The target is a Phage-Barnase-EndoU-ColicinE5/D-RelE like nuclease 4 domain-containing protein from Bacillales, or possibly one domain of it: MNPYIYQFEIVDESGEKPVKRTIELRFDQENFCHLFGLESIVRRHVRNTGPYKGQAGWDTIKNGIIDFSDLKVKNKGGFTDNKARFVFFYLVPRLFESPKGLLFDPDKVSVNTYVDCELLFYDQFQKTYVHIGIMEDINLGYYIPKTFLIEKMTKQSDGQKYIKRQQTIHVTKISKEEIEII

The starting design is a 69-residue minibinder: QREEFKKFKEKFRSAKDLEEFEKVMTEFALLLFEKDDDDDFDSGYSLRGLMWFWYAVFGIHLRFKKEEQ

Predicted complex (target, then binder):
């Protein structure tokens, strides 16, 4: 089930002339497990990660086979590290209402990162930066969410690990539509 | 406990507009995030509950758009 389609206008002014393009973003069921890090939590603690990713992972959760208790039994530390994602996902639509966007380059992050996305939307909520990264899936022909990141501000960190040194783009939400066939 | 989650479900359903809905969601999220005890987290929340948020979060604007008309 894909409840919504977002359309954005992206304006890149880094060159001599502004470059405009329109993108379509969809949140599919098979994106769910990856955004919440379920496979990553269990990776070194199960022989088969298939029930924790993609559509199979969605179906496994829907049928009640996997829950938070299963994640904690397998990797309590990994579960705890991901609690912020489980809690703050409700903020994602707010990132799209007045979007702050970046052309994301993982090489500009001060430490090596496995974050792999093209565009990163973000905002600050109190002392926390909330990010969603998206990338075009060539086979689907639209953008999908690839990463969901929570960075807290502390005495040792300004929370801007994924934001600093990145190239800003102008993003405007054009539309949000529900596609509900049945 | 699960009673806390049920109370928040009622608050979500009774929200009159987007501002009120987001206020309830913030209260719920802060409650869950401030619980350091993983047992308390599980008693009030689940992966299927997160699926409910997946639908609710993306569906909320349509509900309030209809009510505004």
């Amino acid at each position: 089930m894909n409840p919504y389609i977002y359309q954005f206008e992206i304006v890149d002014e880094s060159g001599e002339k502004p470059v405009k393009r329109t993108i379509e973003l969809r949140f599919d069921q098979e994106n769910f497990c990856h955004l919440f890090g379920l496979e990553s939590i269990v990776r070194r603690h199960v022989r088969n990660t298939g029930p924790y990713k993609g559509q199979a992972g969605w179906d496994t959760i829907k049928n009640g086979i996997i829950d938070f208790s299963d994640l904690k039994v397998k990797n309590k530390g990994g579960f705890t590290d991901n609690k912020a994602r489980f809690v703050f996902f409700y903020l994602v639509p707010r990132l799209f209402e007045s979007p702050k966007g970046l052309l994301f380059d993982p090489d500009k992050v001060s430490v090596n990162t496995y974050v792999d996305c093209e565009l990163l939307f973000y905002d600050q909520f109190q002392k926390t930066y909330v990010h969603i990264g998206i990338m075009e899936d060539i086979n689907l022909g639209y953008y999908i969410p690839k990463t969901f990141l929570i960075e807290k501000m502390t005495k040792q960190s300004d929370g801007q690990k994924y934001i600093k040194r990145q190239q800003t783009i102008h993003v405007t939400k054009i539309s949000k539509e529900e596609i509900e066939i049945i | 406990q699960r009673e806390e989650f049920k109370k928040f479900k009622e608050k979500f359903r009774s929200a009159k507009d987007l501002e009120e809905f987001e206020k309830v969601m913030t209260e719920f999220a802060l409650l869950l995030f401030e619980k350091d005890d993983d047992d308390d987290f599980d008693s009030g929340y689940s992966l299927r509950g997160l699926m409910w948020f997946w639908y609710a979060v993306f569906g909320i604007h349509l509900r309030f758009k209809k009510e505004e008309q």

The site is a largely helical surface rich in aromatic side chains, including the target's Phe32, Phe36, Phe68, Phe86, Phe89 and Tyr90, with charged residues such as Lys72 and Arg94 around it. The binder meets it with its second and third helices and the loop between them. All structures and effects on binding here are computed, not measured. Each candidate is compared with the parent sequence, the best design up to that point.

What does L50Y, in the binder's third helix, do?

Prediction: Computed binding goes down. Leu50 rests against the target's Phe32, Phe36 and Phe86, and with tyrosine the complex cannot be modelled reliably. A larger ring with a polar tip may fit poorly among these phenylalanines.

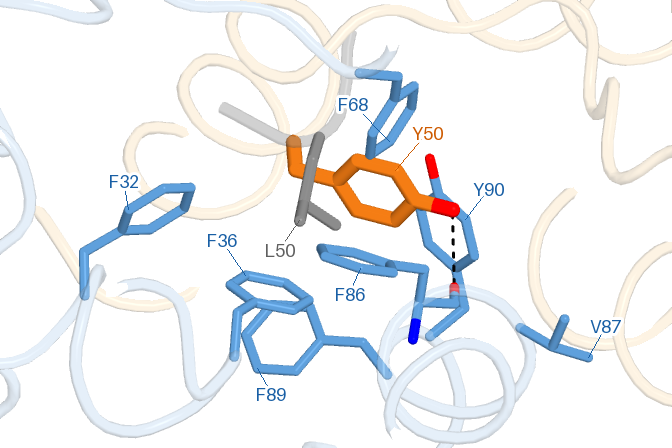
L50Y near the target's Phe32, Phe36 and Phe86, with the old side chain gray, the new one orange and target residues blue. These views use one predicted model apiece and draw its polar contacts as dashes; some don't hold up in repeat predictions, and the text doesn't count them.

How about L62N, further along that helix?

Prediction: This mutation is expected to enhance affinity, and it joins the parent sequence. Leu62 touches the target's Tyr4 and Glu178, while the small, polar asparagine finds no lasting partner. Elsewhere, binder Phe58 gains a backbone hydrogen bond to target Tyr4 and binder Phe53 reaches target Pro93, although bonds to target Lys72 are lost. The benefit may be indirect.

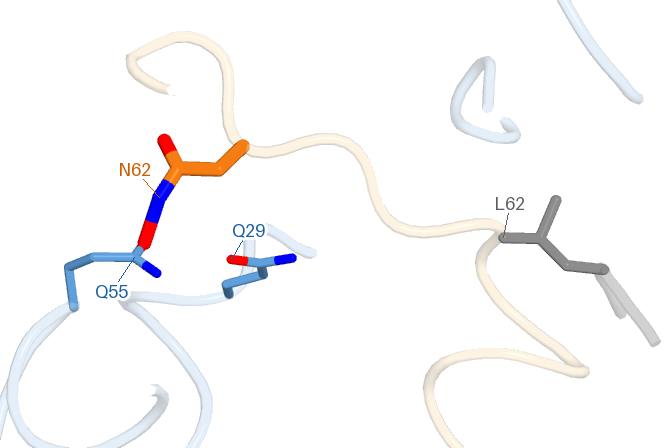
L62N, shown with the target's Gln29 and Gln55.

What if the second helix takes E22L and L32R together?

Prediction: Computed binding drops sharply. Position 22 moves from the target's Tyr90 to Pro93, and Arg32 only grazes the target's Val87, which leucine had covered. A charged side chain is probably a poor partner for valine, but the effects of the two mutations cannot be separated.

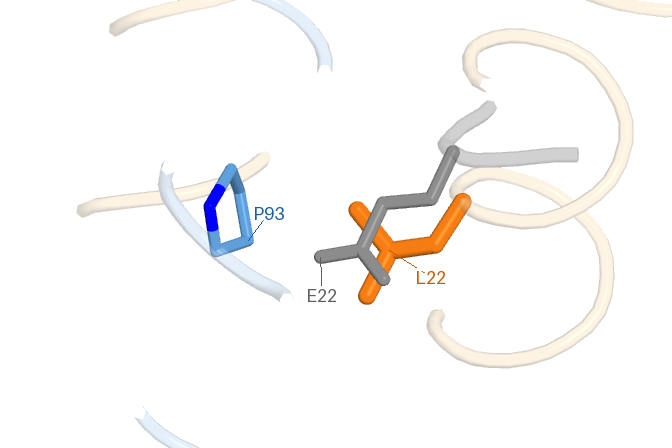
E22L beside the target's Pro93.

How does L50Y fare now that the binder carries Asn62?

Prediction: A large loss of affinity is expected. In this parent, Leu50 also reaches the target's Phe89, and tyrosine again leaves the binder without a convincing placement.

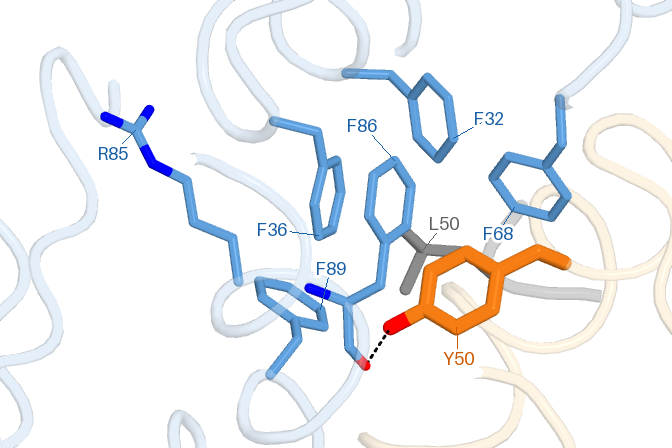
L50Y with the target's Phe32, Phe36, Phe86 and Phe89.

What about enlarging a ring in the third helix with F53W?

Prediction: Computed binding falls. Phe53 lies against the target's Phe89, Tyr90 and Pro93, whereas tryptophan merely brushes Phe89. The binder shifts and loses the backbone hydrogen bond from its Phe58 to target Tyr4, suggesting that the bigger ring is hard to accommodate.

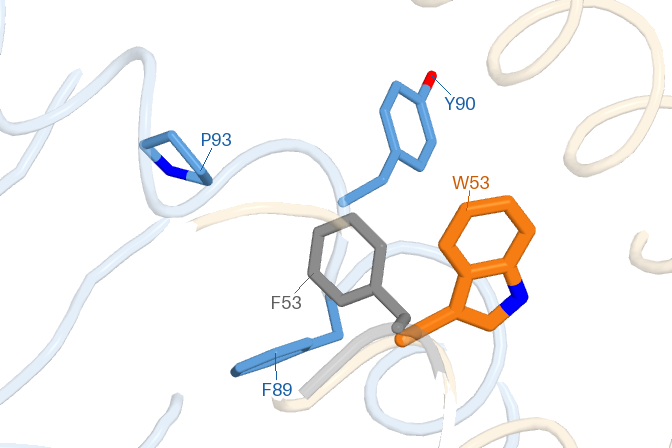
F53W with the target's Phe89, Tyr90 and Pro93.

What happens with G59D, also in the third helix?

Prediction: Computed binding goes up, and the mutation is kept. Glycine, with no side chain, only skims the target's N-terminus, while aspartate settles against Tyr4 there. The binder repositions, and its Glu22 forms a salt bridge with target Arg94. Either could contribute, though some other contacts are lost.

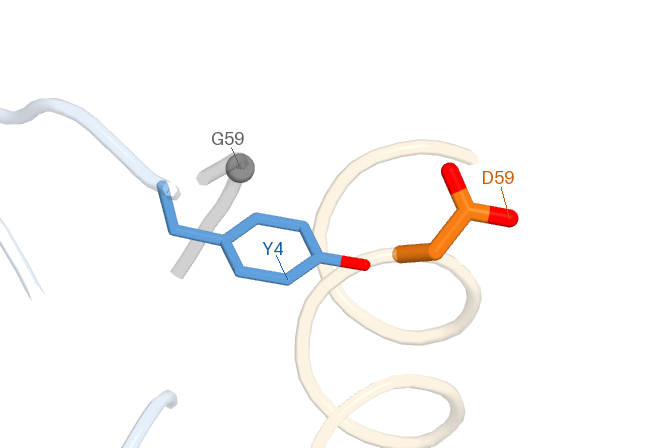
G59D next to the target's Tyr4.

How does the second helix respond to F33N?

Prediction: The mutation is expected to reduce affinity. Phe33 spans the target's Lys83, Ala84, Val87, Phe88 and Lys152, and its backbone hydrogen-bonds to Lys83. Asparagine retains only Val87 and Phe88, probably because it is too short and polar to cover this patch.

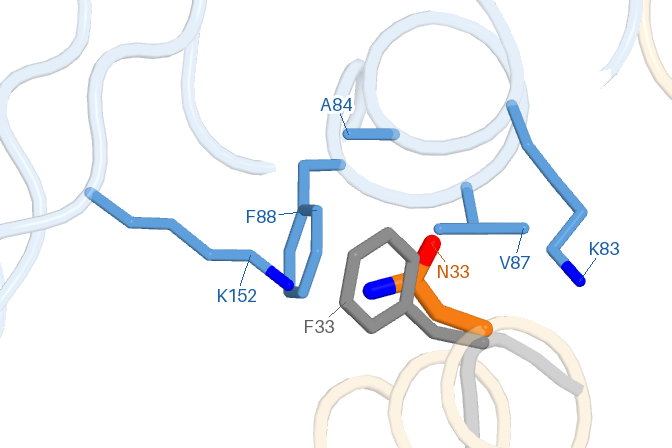
F33N with the target's Lys83, Ala84, Val87, Phe88 and Lys152.

What comes of pairing W54I and F58Q in the third helix?

Prediction: Computed binding falls steeply, and no dependable arrangement of the complex emerges. Trp54 sits among the target's Phe27, Phe32, Phe36, Phe89 and Val92, and Phe58 meets its Tyr4, Tyr6, Phe27, Pro93 and Phe96. Smaller replacements would leave much of that surface uncovered, though neither mutation is tested alone.

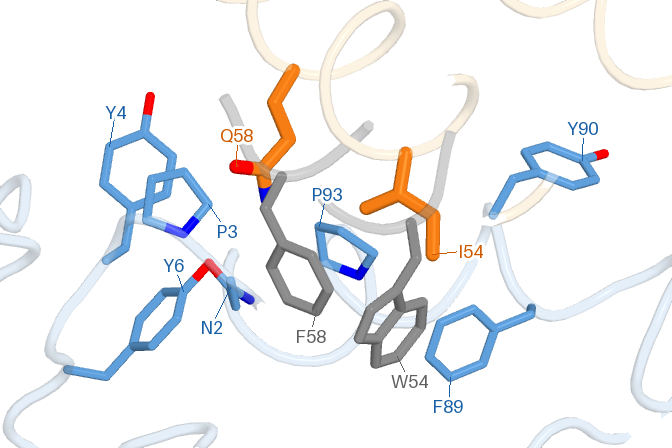
W54I and F58Q near the target's Tyr4, Tyr6, Phe89 and Pro93.

What does a charge at position 50, through L50K, do?

Prediction: Affinity is expected to be greatly reduced. Leu50 is now surrounded by the target's Phe32, Phe36, Phe68, Phe86 and Phe89, and the lysine version yields no trustworthy complex. Burying a charge among these rings, with nothing to balance it, is likely to be costly.

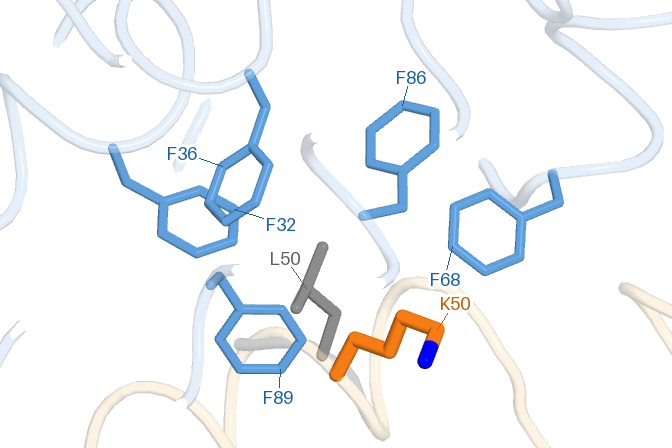
L50K with the target's Phe32, Phe36, Phe68, Phe86 and Phe89.

And if position 59 changes again, with D59Y?

Prediction: Computed binding goes down. Tyrosine touches the target's Tyr4 just as aspartate does, while contacts elsewhere are both gained and lost. They offer no clear explanation.

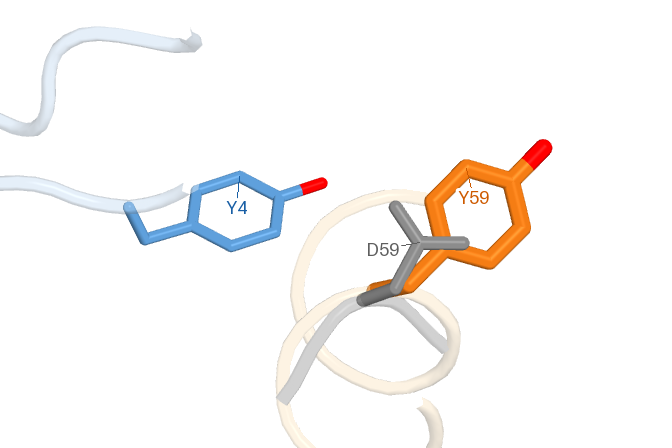
D59Y beside the target's Tyr4.

What does D36F do in the loop between the second and third helices?

Prediction: It is expected to enhance affinity, and it enters the parent sequence. Asp36 has no persistent partner, but phenylalanine nestles against the target's Phe68, Phe79, Phe86 and Val87, with a backbone hydrogen bond to its Lys72. The new hydrophobic contact seems to outweigh the loss of backbone bonds to target Lys83 and Tyr4.

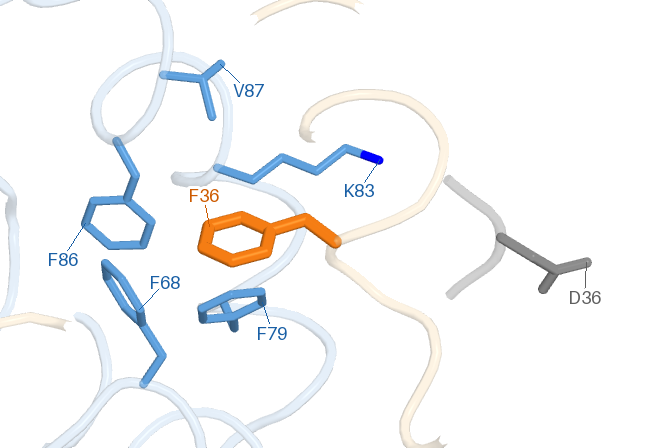
D36F with the target's Phe68, Phe79, Lys83, Phe86 and Val87.

How does L47M, early in the third helix, turn out?

Prediction: Computed binding drops a long way. Methionine keeps leucine's contacts with the target's Leu38, Ile61, Ile66, Asp67 and Phe68, and adds Leu71 and Phe86. Binder Asn62 loses a hydrogen bond it has by now formed with target Tyr6, but that hardly explains so large a fall. Touching more residues need not mean a better fit.

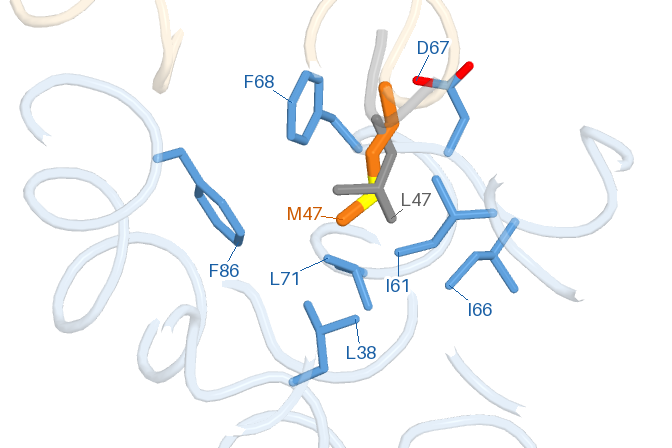
L47M with the target's Leu38, Ile61, Ile66, Phe68, Leu71 and Phe86.

What about K65A, near the binder's C-terminus?

Prediction: A substantial reduction in affinity is expected. Lys65 lies along the target's Glu97, which alanine can scarcely reach, and binder His61 loses its hydrogen bond to the same glutamate. A long, positive side chain plausibly helps hold this end of the helix beside the acid.

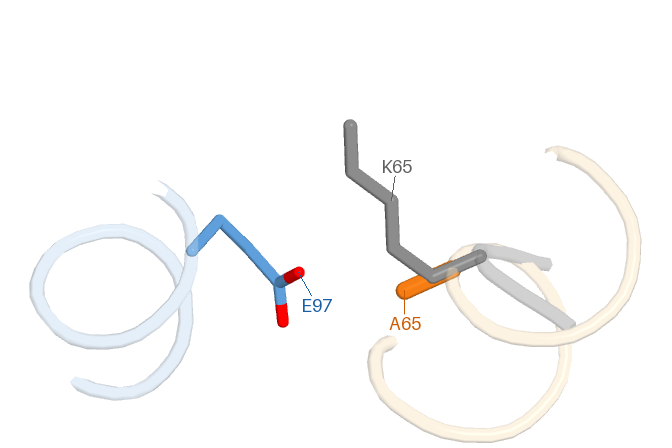
K65A beside the target's Glu97.

How do W52D and Y55A act together in the third helix?

Prediction: Computed binding is far lower. Trp52 has no regular partner, and aspartate there gains a salt bridge to the target's Lys62. Ala55, however, gives up tyrosine's contacts with the target's Pro3 and Trp58, making only a backbone hydrogen bond to its Tyr4. Binder Tyr45 also loses its hold on target Phe68 and Phe86. The lost aromatic contacts may be responsible, but neither mutation is isolated.

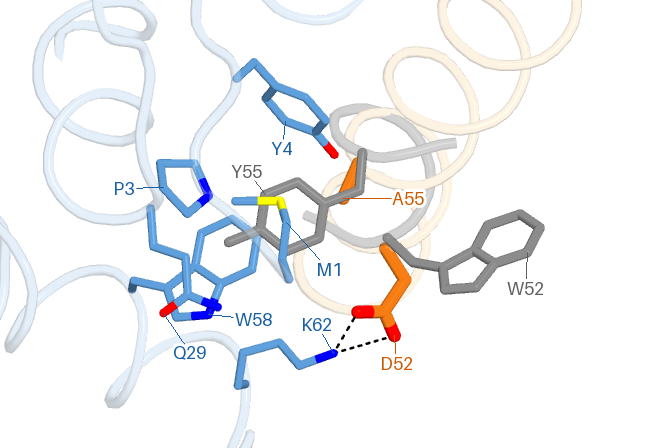
W52D and Y55A with the target's Pro3, Tyr4, Trp58 and Lys62.

What does L50K do with Phe36 present in the binder's loop?

Prediction: Once more, computed binding plunges. Leucine occupies the same cluster of target phenylalanines as before, and lysine again leaves the binder's position unresolved.

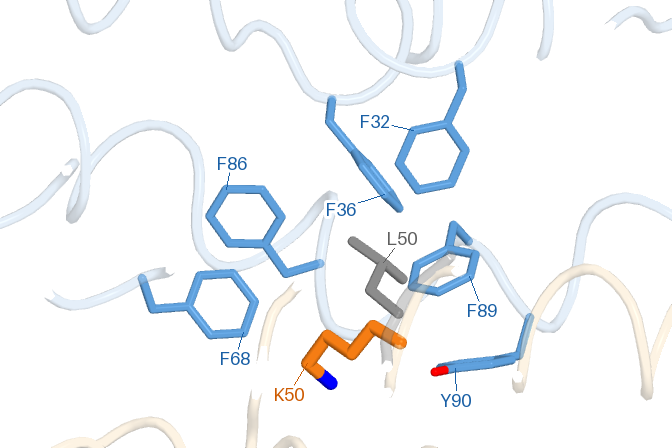
L50K with the target's Phe32, Phe36, Phe68, Phe86 and Phe89.

What about L30T in the second helix, combined with D39W in the loop?

Prediction: Computed binding rises, and both mutations are carried forward. Leu30's faint contact with the target's Phe88 disappears, as does Asp39's salt bridge to its Lys76, and neither new residue engages the target consistently. Instead, binder Asp37 and Asp42 gain hydrogen bonds to target Lys72 and Ser69, and binder Ala29 meets target Tyr90. The pair may help its neighbours settle, but neither mutation can be credited alone.

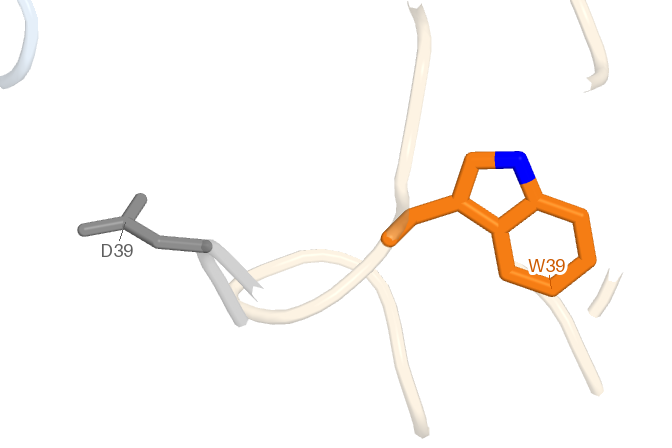
D39W, with no target residue close enough to be drawn.

What happens when L50Y is combined with H61F?

Prediction: The pair is expected to reduce affinity severely. The binder shifts, and of the target phenylalanines around Leu50, tyrosine keeps only Phe68. Phe61 retains histidine's neighbours, the target's Pro93, Arg94 and Glu97, but cannot hydrogen-bond to Glu97. The earlier L50Y candidates make tyrosine the likelier cause, though H61F may contribute.

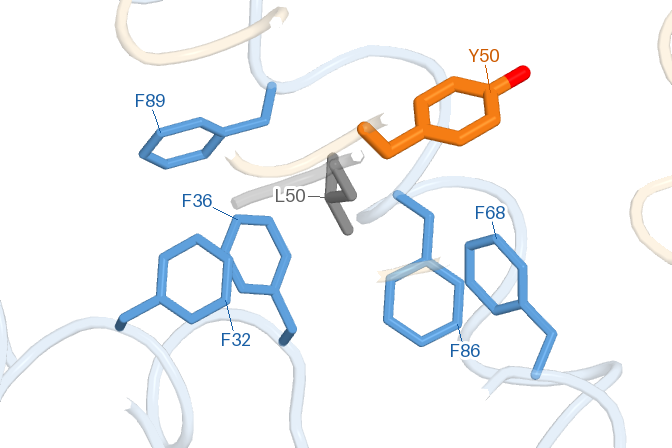
L50Y with the target's Phe32, Phe36, Phe68, Phe86 and Phe89.

The best design carries L30T, D36F, D39W, G59D and L62N. Its computed binding is far above that of the starting design, and its interface is modelled with confidence: QREEFKKFKEKFRSAKDLEEFEKVMTEFATLLFEKFDDWDFDSGYSLRGLMWFWYAVFDIHNRFKKEEQ

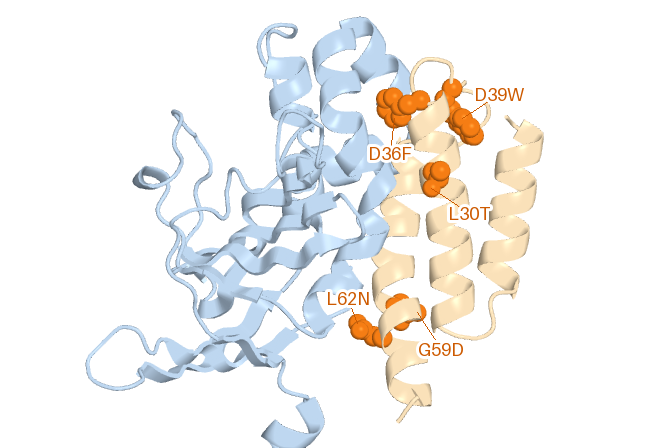
The final complex, with the target pale blue, the binder pale orange and side chains that differ from the start shown as orange spheres.

Against this target, the predictions favor a closely fitted hydrophobic face on the binder's third helix. That means leucine at 50 in the phenylalanine cluster, leucine at 47 by the target's Ile61 and Ile66, and phenylalanine at 53. Aromatic residues at 54, 55 and 58 also appear important, though they were changed only in paired mutations. Phenylalanines at binder positions 33 and 36 extend the interface over the target's Phe79, Phe86, Val87 and Phe88.

At the edges, the predictions favor polar side chains: binder Lys65 and probably His61 facing target Glu97, binder Glu22 facing target Arg94, and Asp59 and Asn62 near the target's N-terminus. They argue against tyrosine or lysine at 50, methionine at 47, bulkier rings at 53, tyrosine at 59, and shortening the side chains at 33 or 65.